Side-chain substitutions in a nanobody against phosphatase YidA

A binder at this site must cover small hydrophobic side chains while accommodating the acidic and polar groups around them. The site is a largely helical surface of the phosphatase YidA from Exiguobacterium, and the binder is a 113-residue nanobody. All structures and outcomes here are computed, and none has been checked by experiment.

Target sequence: MSRYLIAVDLDGTLLRDDKTISDRNIRALQAAREAGHEVMIATGRPQRHSIMYYEQLGLTTPLINFNGALVHHPKDTSYAVTHRPIPLKTAHDIIEEVSETRAHNIVVEVTDHVYFHKDPQEFYSPYAERALSVTSGDLLKHLQEEPTSLLIHATKEHVDHVRSRLNKVHAEAVLNRQWRMPEHMIEVMSQNTSKALGLRAVSKHLNINRKNIIAFGDEENDLEMLDYVGTGVAMGNAISQLKAVANEVTASNMDDGIAIYLEEKLGIKA

Starting binder sequence: DVQLVESGGGLVQPGGSLRLSCAASESIIRGSILAWYRQGPGEQRELVAVIGLLGSTKYADSVKGRFTISRDNAKNMVYLLMSNLRPEDTAVYYCNRLTGTPWGQGTQVTVSS

Predicted structure:
């Protein structure tokens, strides 16, 4: 049996809704590693919100954070870090334009350093958890490093206008995705950022052909990854668009879909 | 501003062929998984064909073997070649990214004897 790279998303995929990994998934992923396969995480989350799962699984692979905008190795400082930030001028232009729409807030991340355009209300406290630093106030003044991501919490009235501006004026430098939850949250990343691009770099590093990559996901930010890999597996809870691109569909994140797939298709015994 | 312009629809007899075109901005085409959808009278919009970044294709069962989706990234174009058309293929056809908002005006395909 060929050596596989098994890439898993976190939210809605590896993680149950309570943000834990089931014992069955842990055992299945461990058994896959014992069989000689590699396991890795590809997530939209920053390192500070993903590293506990990396450690829980005992991983020794590179980690994809921020949907591919940051690819690094938590355990190997010799691994060449890839960081694809938004150009500072572009970030400032976007912040200035969005500020004129009276957005609820703008959250900026420079890896694990967090900035809020306005003093954050309790609603935003999860974004600051485990941050290396938190700065609040006028981002045109305080943001002096190229950010990994911008999160724009637009009003219902202006969300479509903001997205239109991003797609029309800034499209050469950034891409954007609107989250389903919280509503009207627009995630902005550097252009040509995807989990698929991050995974290509990691698979080259591990000397594993893309035909031997199995990837699991559930949401829009997983589309490129599941299209790219030899075996894209959509979770049972995945959006219909991801299921349309995937090679296979497994059970939901709440029903141990990763373990079920690995046990059935790779003969992994957990 | 997302711009998607579908064209190439028309009136055709059963068994005939049409080629639909979709012009889109480079930012939509590059890096996106692209699709054609259709919406018949009084029906919900349904996915017809999908084309991935590396050219992989998937089709709804109702059109498999008769329709071919393709993309030309250099020209920022997506195409749907429809052959052996049937009356039930009558619909407004739309292209989009697979995550699909906003929509273009679509192009009407009418298959009637």
């Amino acid at each position: 049996m060929s050596r596989y790279l098994i890439a898993v998303d976190l939210d809605g995929t590896l993680l149950r809704d309570d943000k834990t990994i089931s014992d069955r998934n842990i055992r299945a992923l461990q058994a896959a590693r014992e069989a000689g396969h590699e396991v890795m995480i590809a997530t939209g989350r920053p390192q500070r919100h993903s590293i506990m799962y990396y450690e829980q699984l005992g991983l020794t692979t590179p980690l994809i954070n921020f949907n591919g905008a940051l690819v690094h190795h938590p355990k190997d400082t010799s691994y060449a870090v890839t960081h694809r930030p938004i150009p500072l001028k572009t970030a400032h232009d976007i912040i200035e334009e969005v500020s004129e729409t009276r957005a609820h807030n703008i959250v900026v991340e420079v890896t694990d350093h967090v900035y809020f355009h306005k003093d954050p209300q309790e609603f935003y406290s999860p974004y600051a958890e485990r941050a290396l630093s938190v700065t609040s106030g006028d981002l045109l003044k305080h943001l002096q490093e190229e950010p990994t991501s911008l999160l724009i919490h637009a009003t219902k009235e202006h969300v479509d206008h903001v997205r239109s501006r991003l797609n029309k004026v800034h499209a050469e430098a950034v891409l954007n995705r609107q989250w389903r939850m919280p509503e009207h949250m627009i995630e902005v990343m550097s252009q040509n950022t995807s989990k698929a691009l991050g995974l290509r770099a990691v698979s080259k590093h591990l000397n594993i052909n893309r035909k031997n990559i199995i990837a699991f996901g559930d949401e829009e930010n997983d589309l490129e990854m599941l299209d790219y890999v030899g075996t894209g597996v959509a979770m049972g809870n995945a959006i219909s668009q991801l299921k349309a691109v995937a090679n296979e569909v497994t059970a939901s994140n709440m029903d141990d879909g990763i373990a079920i797939y690995l046990e059935e298709k790779l003969g992994i015994k957990a | 501003d997302v711009q998607l312009v579908e064209s190439g629809g028309g009136l055709v007899q059963p068994g005939g062929s049409l080629r639909l075109s979709c012009a889109a901005s480079e930012s939509i085409i590059r890096g996106s998984i692209l699709a054609w959808y259709r919406q018949g009278p009084g029906e919900q919009r349904e996915l017809v064909a999908v084309i991935g970044l590396l050219g992989s294709t998937k089709y709804a069962d109702s059109v498999k073997g008769r329709f071919t989706i393709s993309r030309d990234n250099a020209k920022n174009m997506v195409y749907l070649l429809m052959s052996n058309l049937r009356p039930e293929d009558t619909a407004v056809y739309y292209c989009n990214r697979l995550t699909g908002t906003p929509w273009g005006q679509g192009t009407q395909v009418t298959v009637s004897s």

Residues are numbered sequentially along each chain, not by an antibody scheme. Substitutions are always in the binder, and each variant is made from and compared with the current lead, initially the starting design.

The first variant combines I33F and K58D. In CDR1, I33 rests against target L223, D227 and V245, while K58 in CDR2 touches V245. The variant is predicted to bind far more loosely and has no reliable pose. Phenylalanine may crowd the site, or aspartate may suit this acidic surface poorly; the effects cannot be separated.

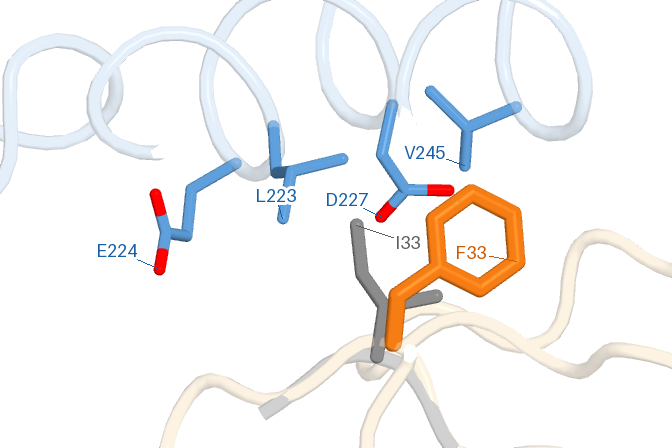
I33F laid onto the earlier design's pose near target L223, E224, D227 and V245, with the old side chain gray, the new one orange and target residues blue. These views use one predicted model apiece and draw its polar contacts as dashes; the discussion ignores those that don't recur across predictions.

L53Y changes a CDR2 leucine that lies against target E224 and hydrogen-bonds to D227 through the backbone. Modelling suggests poorer binding, and the placement of the binder becomes uncertain. A rigid ring may fit less well than leucine here.

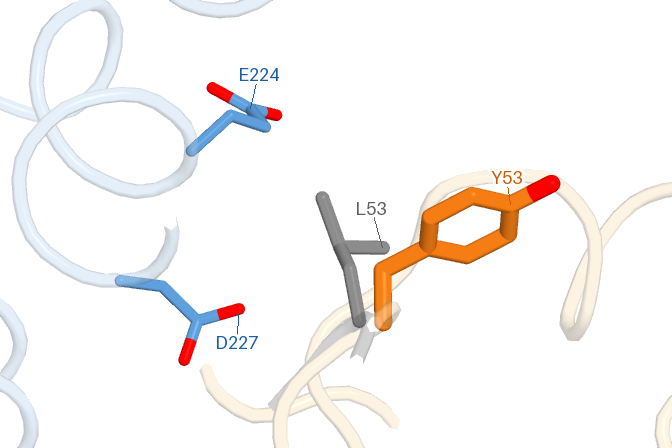
L53Y beside target E224 and D227.

The next variant pairs L53Y, again beside target E224 and D227, with T101Q, at a CDR3 position without steady target contact. A large loss of affinity is predicted, with no dependable pose. The drop exceeds that for tyrosine alone, suggesting a further cost from glutamine that the contacts do not explain.

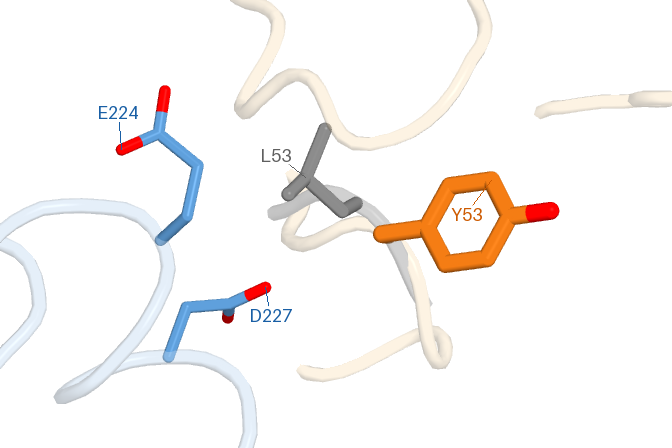
L53Y with target E224 and D227.

G31K adds a side chain at a CDR1 position that makes no steady contact with the target. Introducing it raises the predicted affinity. The lysine hydrogen-bonds to target N192, so its length and polar tip probably bring a new partner within reach. This variant becomes the current lead.

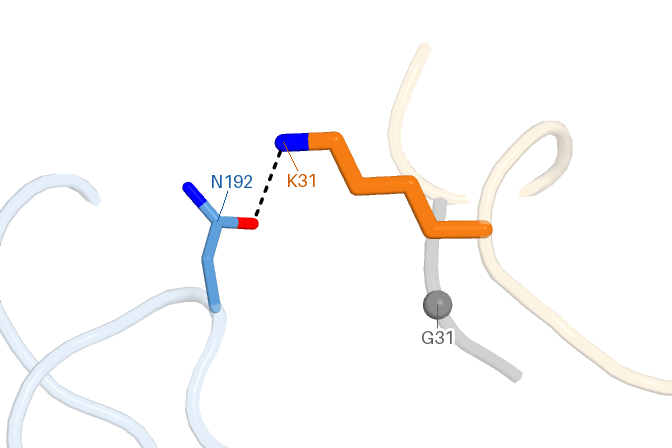
G31K near target N192.

V50P and K58R both lie in CDR2. In the current lead, V50 grazes target A244 and V245, and K58 only brushes the stretch from A244 to N247. The pair hurts predicted binding. Both new residues lie against A244 and V245, and R58 hydrogen-bonds to the A246 backbone, so the added contacts do not account for the loss. Proline, which lacks a backbone NH, may disturb the binder's strand.

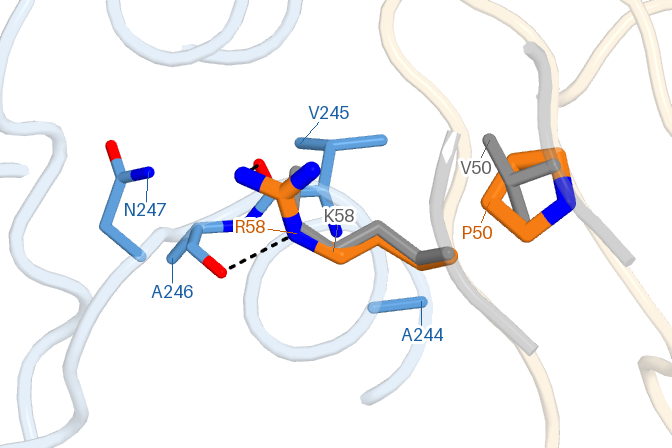
V50P and K58R beside target A244, V245, A246 and N247.

K31L replaces the lysine that hydrogen-bonds to target N192. With it, the binder is expected to underperform the current lead by a wide margin, and no convincing pose emerges. Leucine cannot make that bond, but neither could the original glycine, so a hydrophobic group may itself be unwelcome at this polar spot.

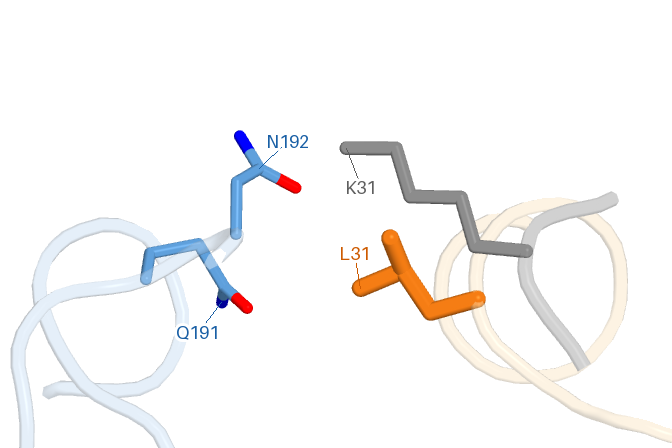
K31L near target Q191 and N192.

I33L and K58L alter the isoleucine on target L223, D227 and V245 and the lysine skimming A244 to N247. This variant is predicted to bind much more loosely and cannot be placed with confidence. Either the branching of isoleucine or the polar tip of lysine could be what is missed.

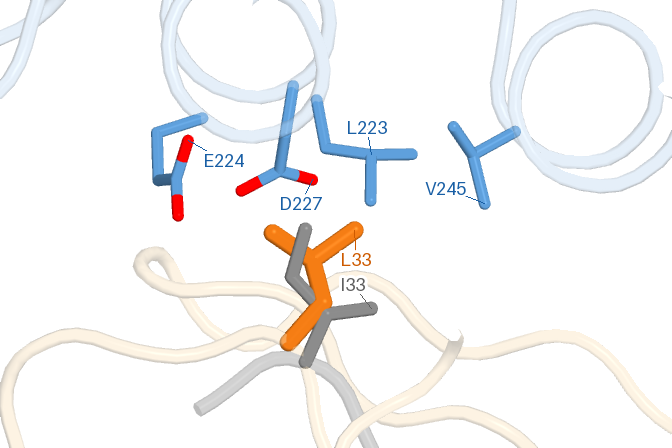
I33L with target L223, E224, D227 and V245.

L53F changes the residue whose backbone hydrogen-bonds to target D227. The calculation suggests far poorer binding, without a settled pose. Since tyrosine also fares badly here, the likely difficulty is the aromatic ring, which may keep the backbone from approaching D227.

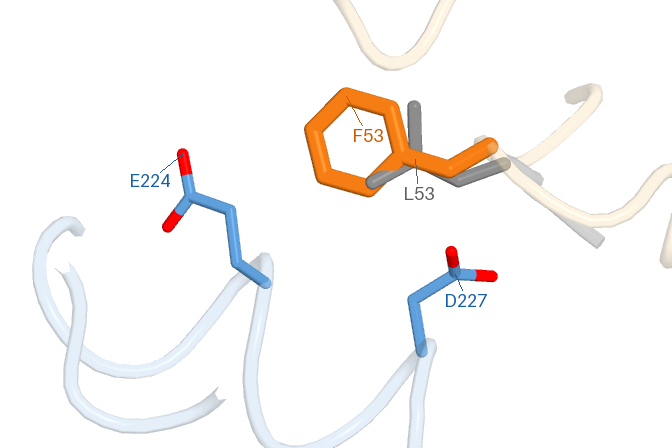
L53F beside target E224 and D227.

L98I and T99I are neighbors in CDR3. L98 makes only glancing contact with target L223, Q241 and V245, while T99 lies against E220. After these substitutions, the binder shows a predicted gain in affinity. I98 settles against L223 and Q241, and I99 reaches both while keeping E220. The branched hydrocarbon side chains probably cover this patch more fully, although neither can be credited alone. Both are carried into the current lead.

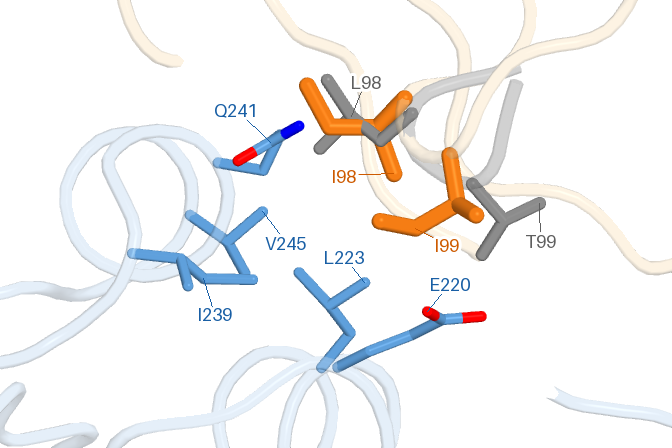
L98I and T99I among target E220, L223, I239, Q241 and V245.

I33D and K58W follow. I33 still contacts target L223, D227 and V245, and K58 now rests on V245 and hydrogen-bonds to its backbone. Introducing the pair sharply lowers the predicted affinity and leaves the pose unresolved. Aspartate would put negative charge beside D227 and a hydrophobic patch, while tryptophan would replace the lysine's flexible amine with a bulky ring. Either could be responsible.

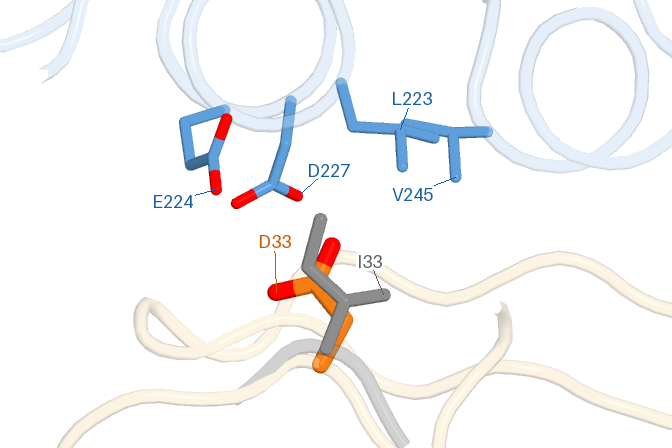
I33D laid onto the earlier design's pose near target L223, E224, D227 and V245.

L54K and I99W change a CDR2 leucine lying on target R210 and Y228 and the isoleucine covering E220, L223 and Q241. Together they greatly hurt predicted binding, and no trustworthy pose results. Tryptophan may be too large for its place, though lysine beside the positive R210 could also contribute.

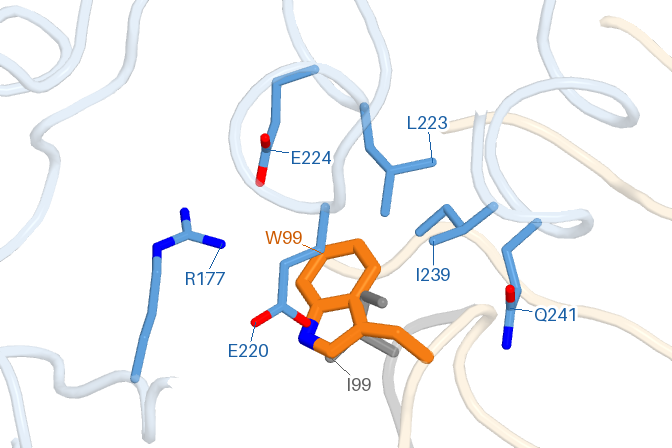
I99W among target R177, E220, L223, E224, I239 and Q241.

K31L and I99N replace the binder's link to target N192 and its cover over E220, L223 and Q241. With both included, the binder is expected to fall far behind the current lead, and its position is poorly defined. K31L was already very costly alone, so this says little about asparagine at position 99.

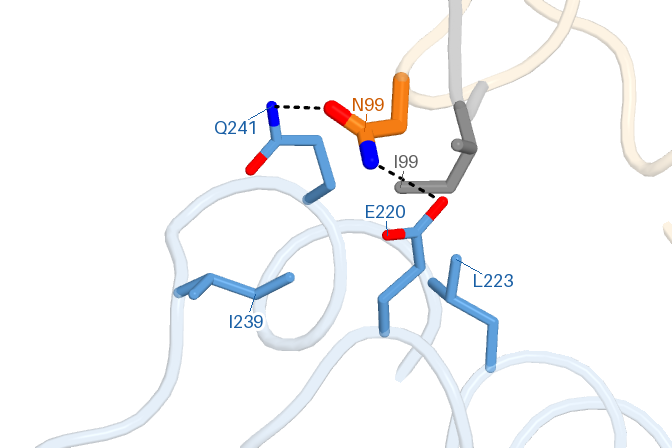
I99N with target E220, L223, I239 and Q241.

S32N and L54R change a CDR1 serine with no steady target contact and the leucine on target R210 and Y228. This variant is predicted to bind more tightly. N32 likewise finds no steady partner, and R54 keeps both contacts despite bringing like charge close to R210. Elsewhere, K31 loses its bond to N192, and I33 and K58 no longer pack against V245, although K58 retains its hydrogen bond. These contacts do not explain the gain, which cannot be assigned to either substitution. The pair is retained in the current lead.

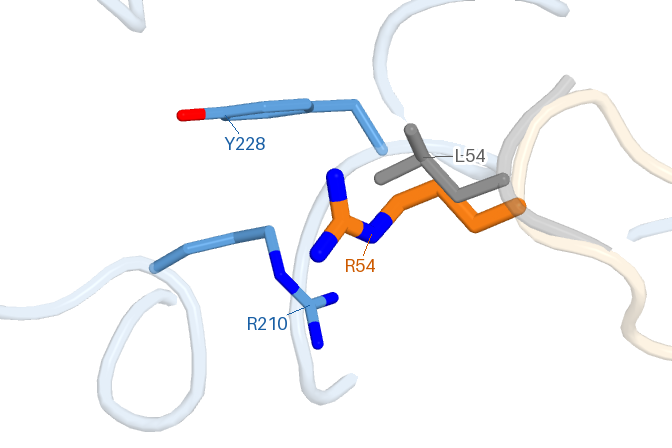
L54R beside target R210 and Y228.

L53K and I99F alter the residue bonded through the backbone to target D227 and the isoleucine on E220, L223 and Q241. Modelling suggests much poorer binding. K53 keeps the backbone bond and adds a salt bridge to E224, but F99 touches only Q241. I33 regains V245, while K58 loses its hydrogen bond there. The lost coverage of E220 and L223 may outweigh the salt bridge, though neither substitution is tested alone.

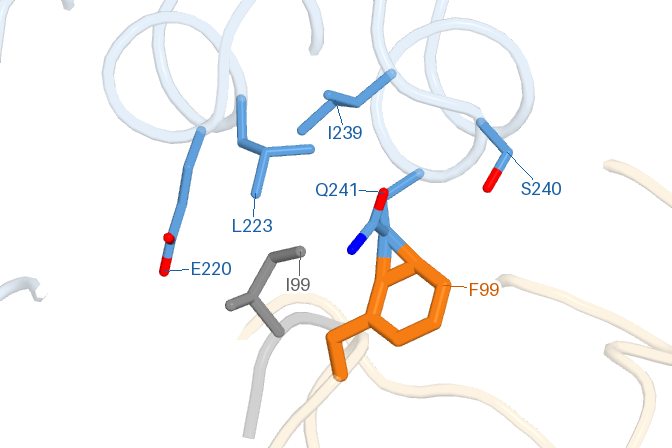
I99F among target E220, L223, I239, S240 and Q241.

G52Y and R54K replace a CDR2 glycine that grazes target D227 and the arginine on R210 and Y228. A large loss of affinity is predicted. The binder adopts a different pose, in which Y52 contacts and hydrogen-bonds to target E145 and K54 has no steady partner. Tyrosine may lack room in the original arrangement, but lysine may share the responsibility.

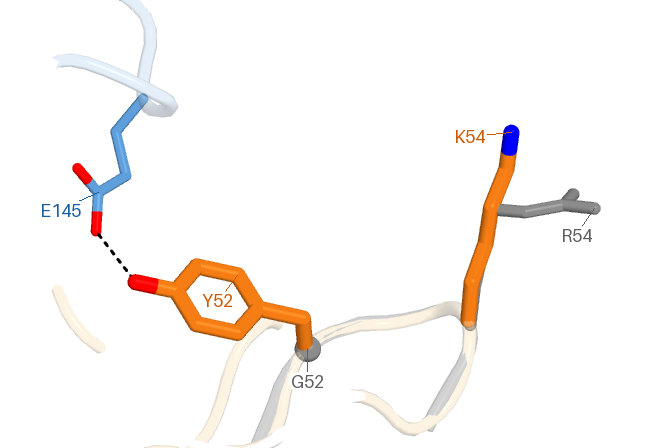
G52Y and R54K, with the old binder laid onto the new pose and target E145 shown.

G52M and L53F enlarge the glycine near target D227 and the leucine whose backbone bonds to it. The pair greatly lowers the predicted affinity, and no reliable pose is found. L53F alone was already strongly unfavorable, so the effect of methionine remains unknown.

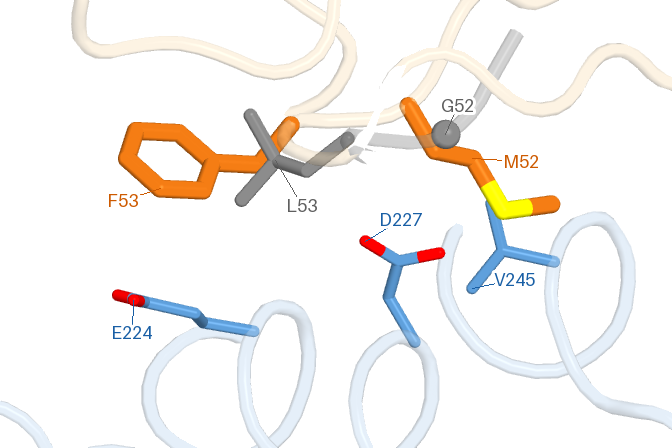
G52M and L53F near target E224, D227 and V245.

The best design overall carries G31K, S32N, L54R, L98I and T99I. It is predicted to bind far better than the starting design, and its interface is modelled with moderate confidence.

Final binder sequence: DVQLVESGGGLVQPGGSLRLSCAASESIIRKNILAWYRQGPGEQRELVAVIGLRGSTKYADSVKGRFTISRDNAKNMVYLLMSNLRPEDTAVYYCNRIIGTPWGQGTQVTVSS

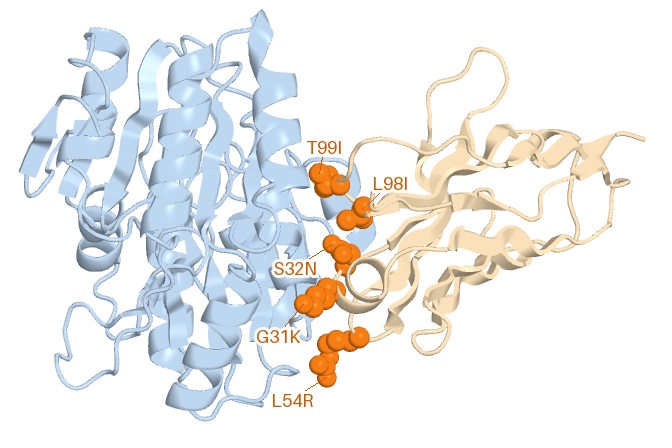
The final complex, with the target pale blue, the binder pale orange and side chains that differ from the start as orange spheres.

The predictions favor a binder that covers target L223 with medium-sized, branched hydrophobic side chains: I33, which also meets D227, and I98 and I99, which extend to Q241 and, for I99, E220. In CDR2 they favor glycine at 52, leucine at 53 with its backbone bond to D227, arginine at 54 against R210 and Y228, and lysine at 58 bonded to the V245 backbone. Lysine is preferred at 31, although its bond to N192 is absent from the final model.

The clearest things to avoid are aromatic rings at 53 and leucine at 31. Rings at 52 or 99, lysine at 54, and replacement of I33 or K58 also accompany predicted losses, but only in paired substitutions. A new salt bridge or hydrogen bond does not by itself ensure better predicted binding, so additions are best made while preserving the close fit around target L223 and D227.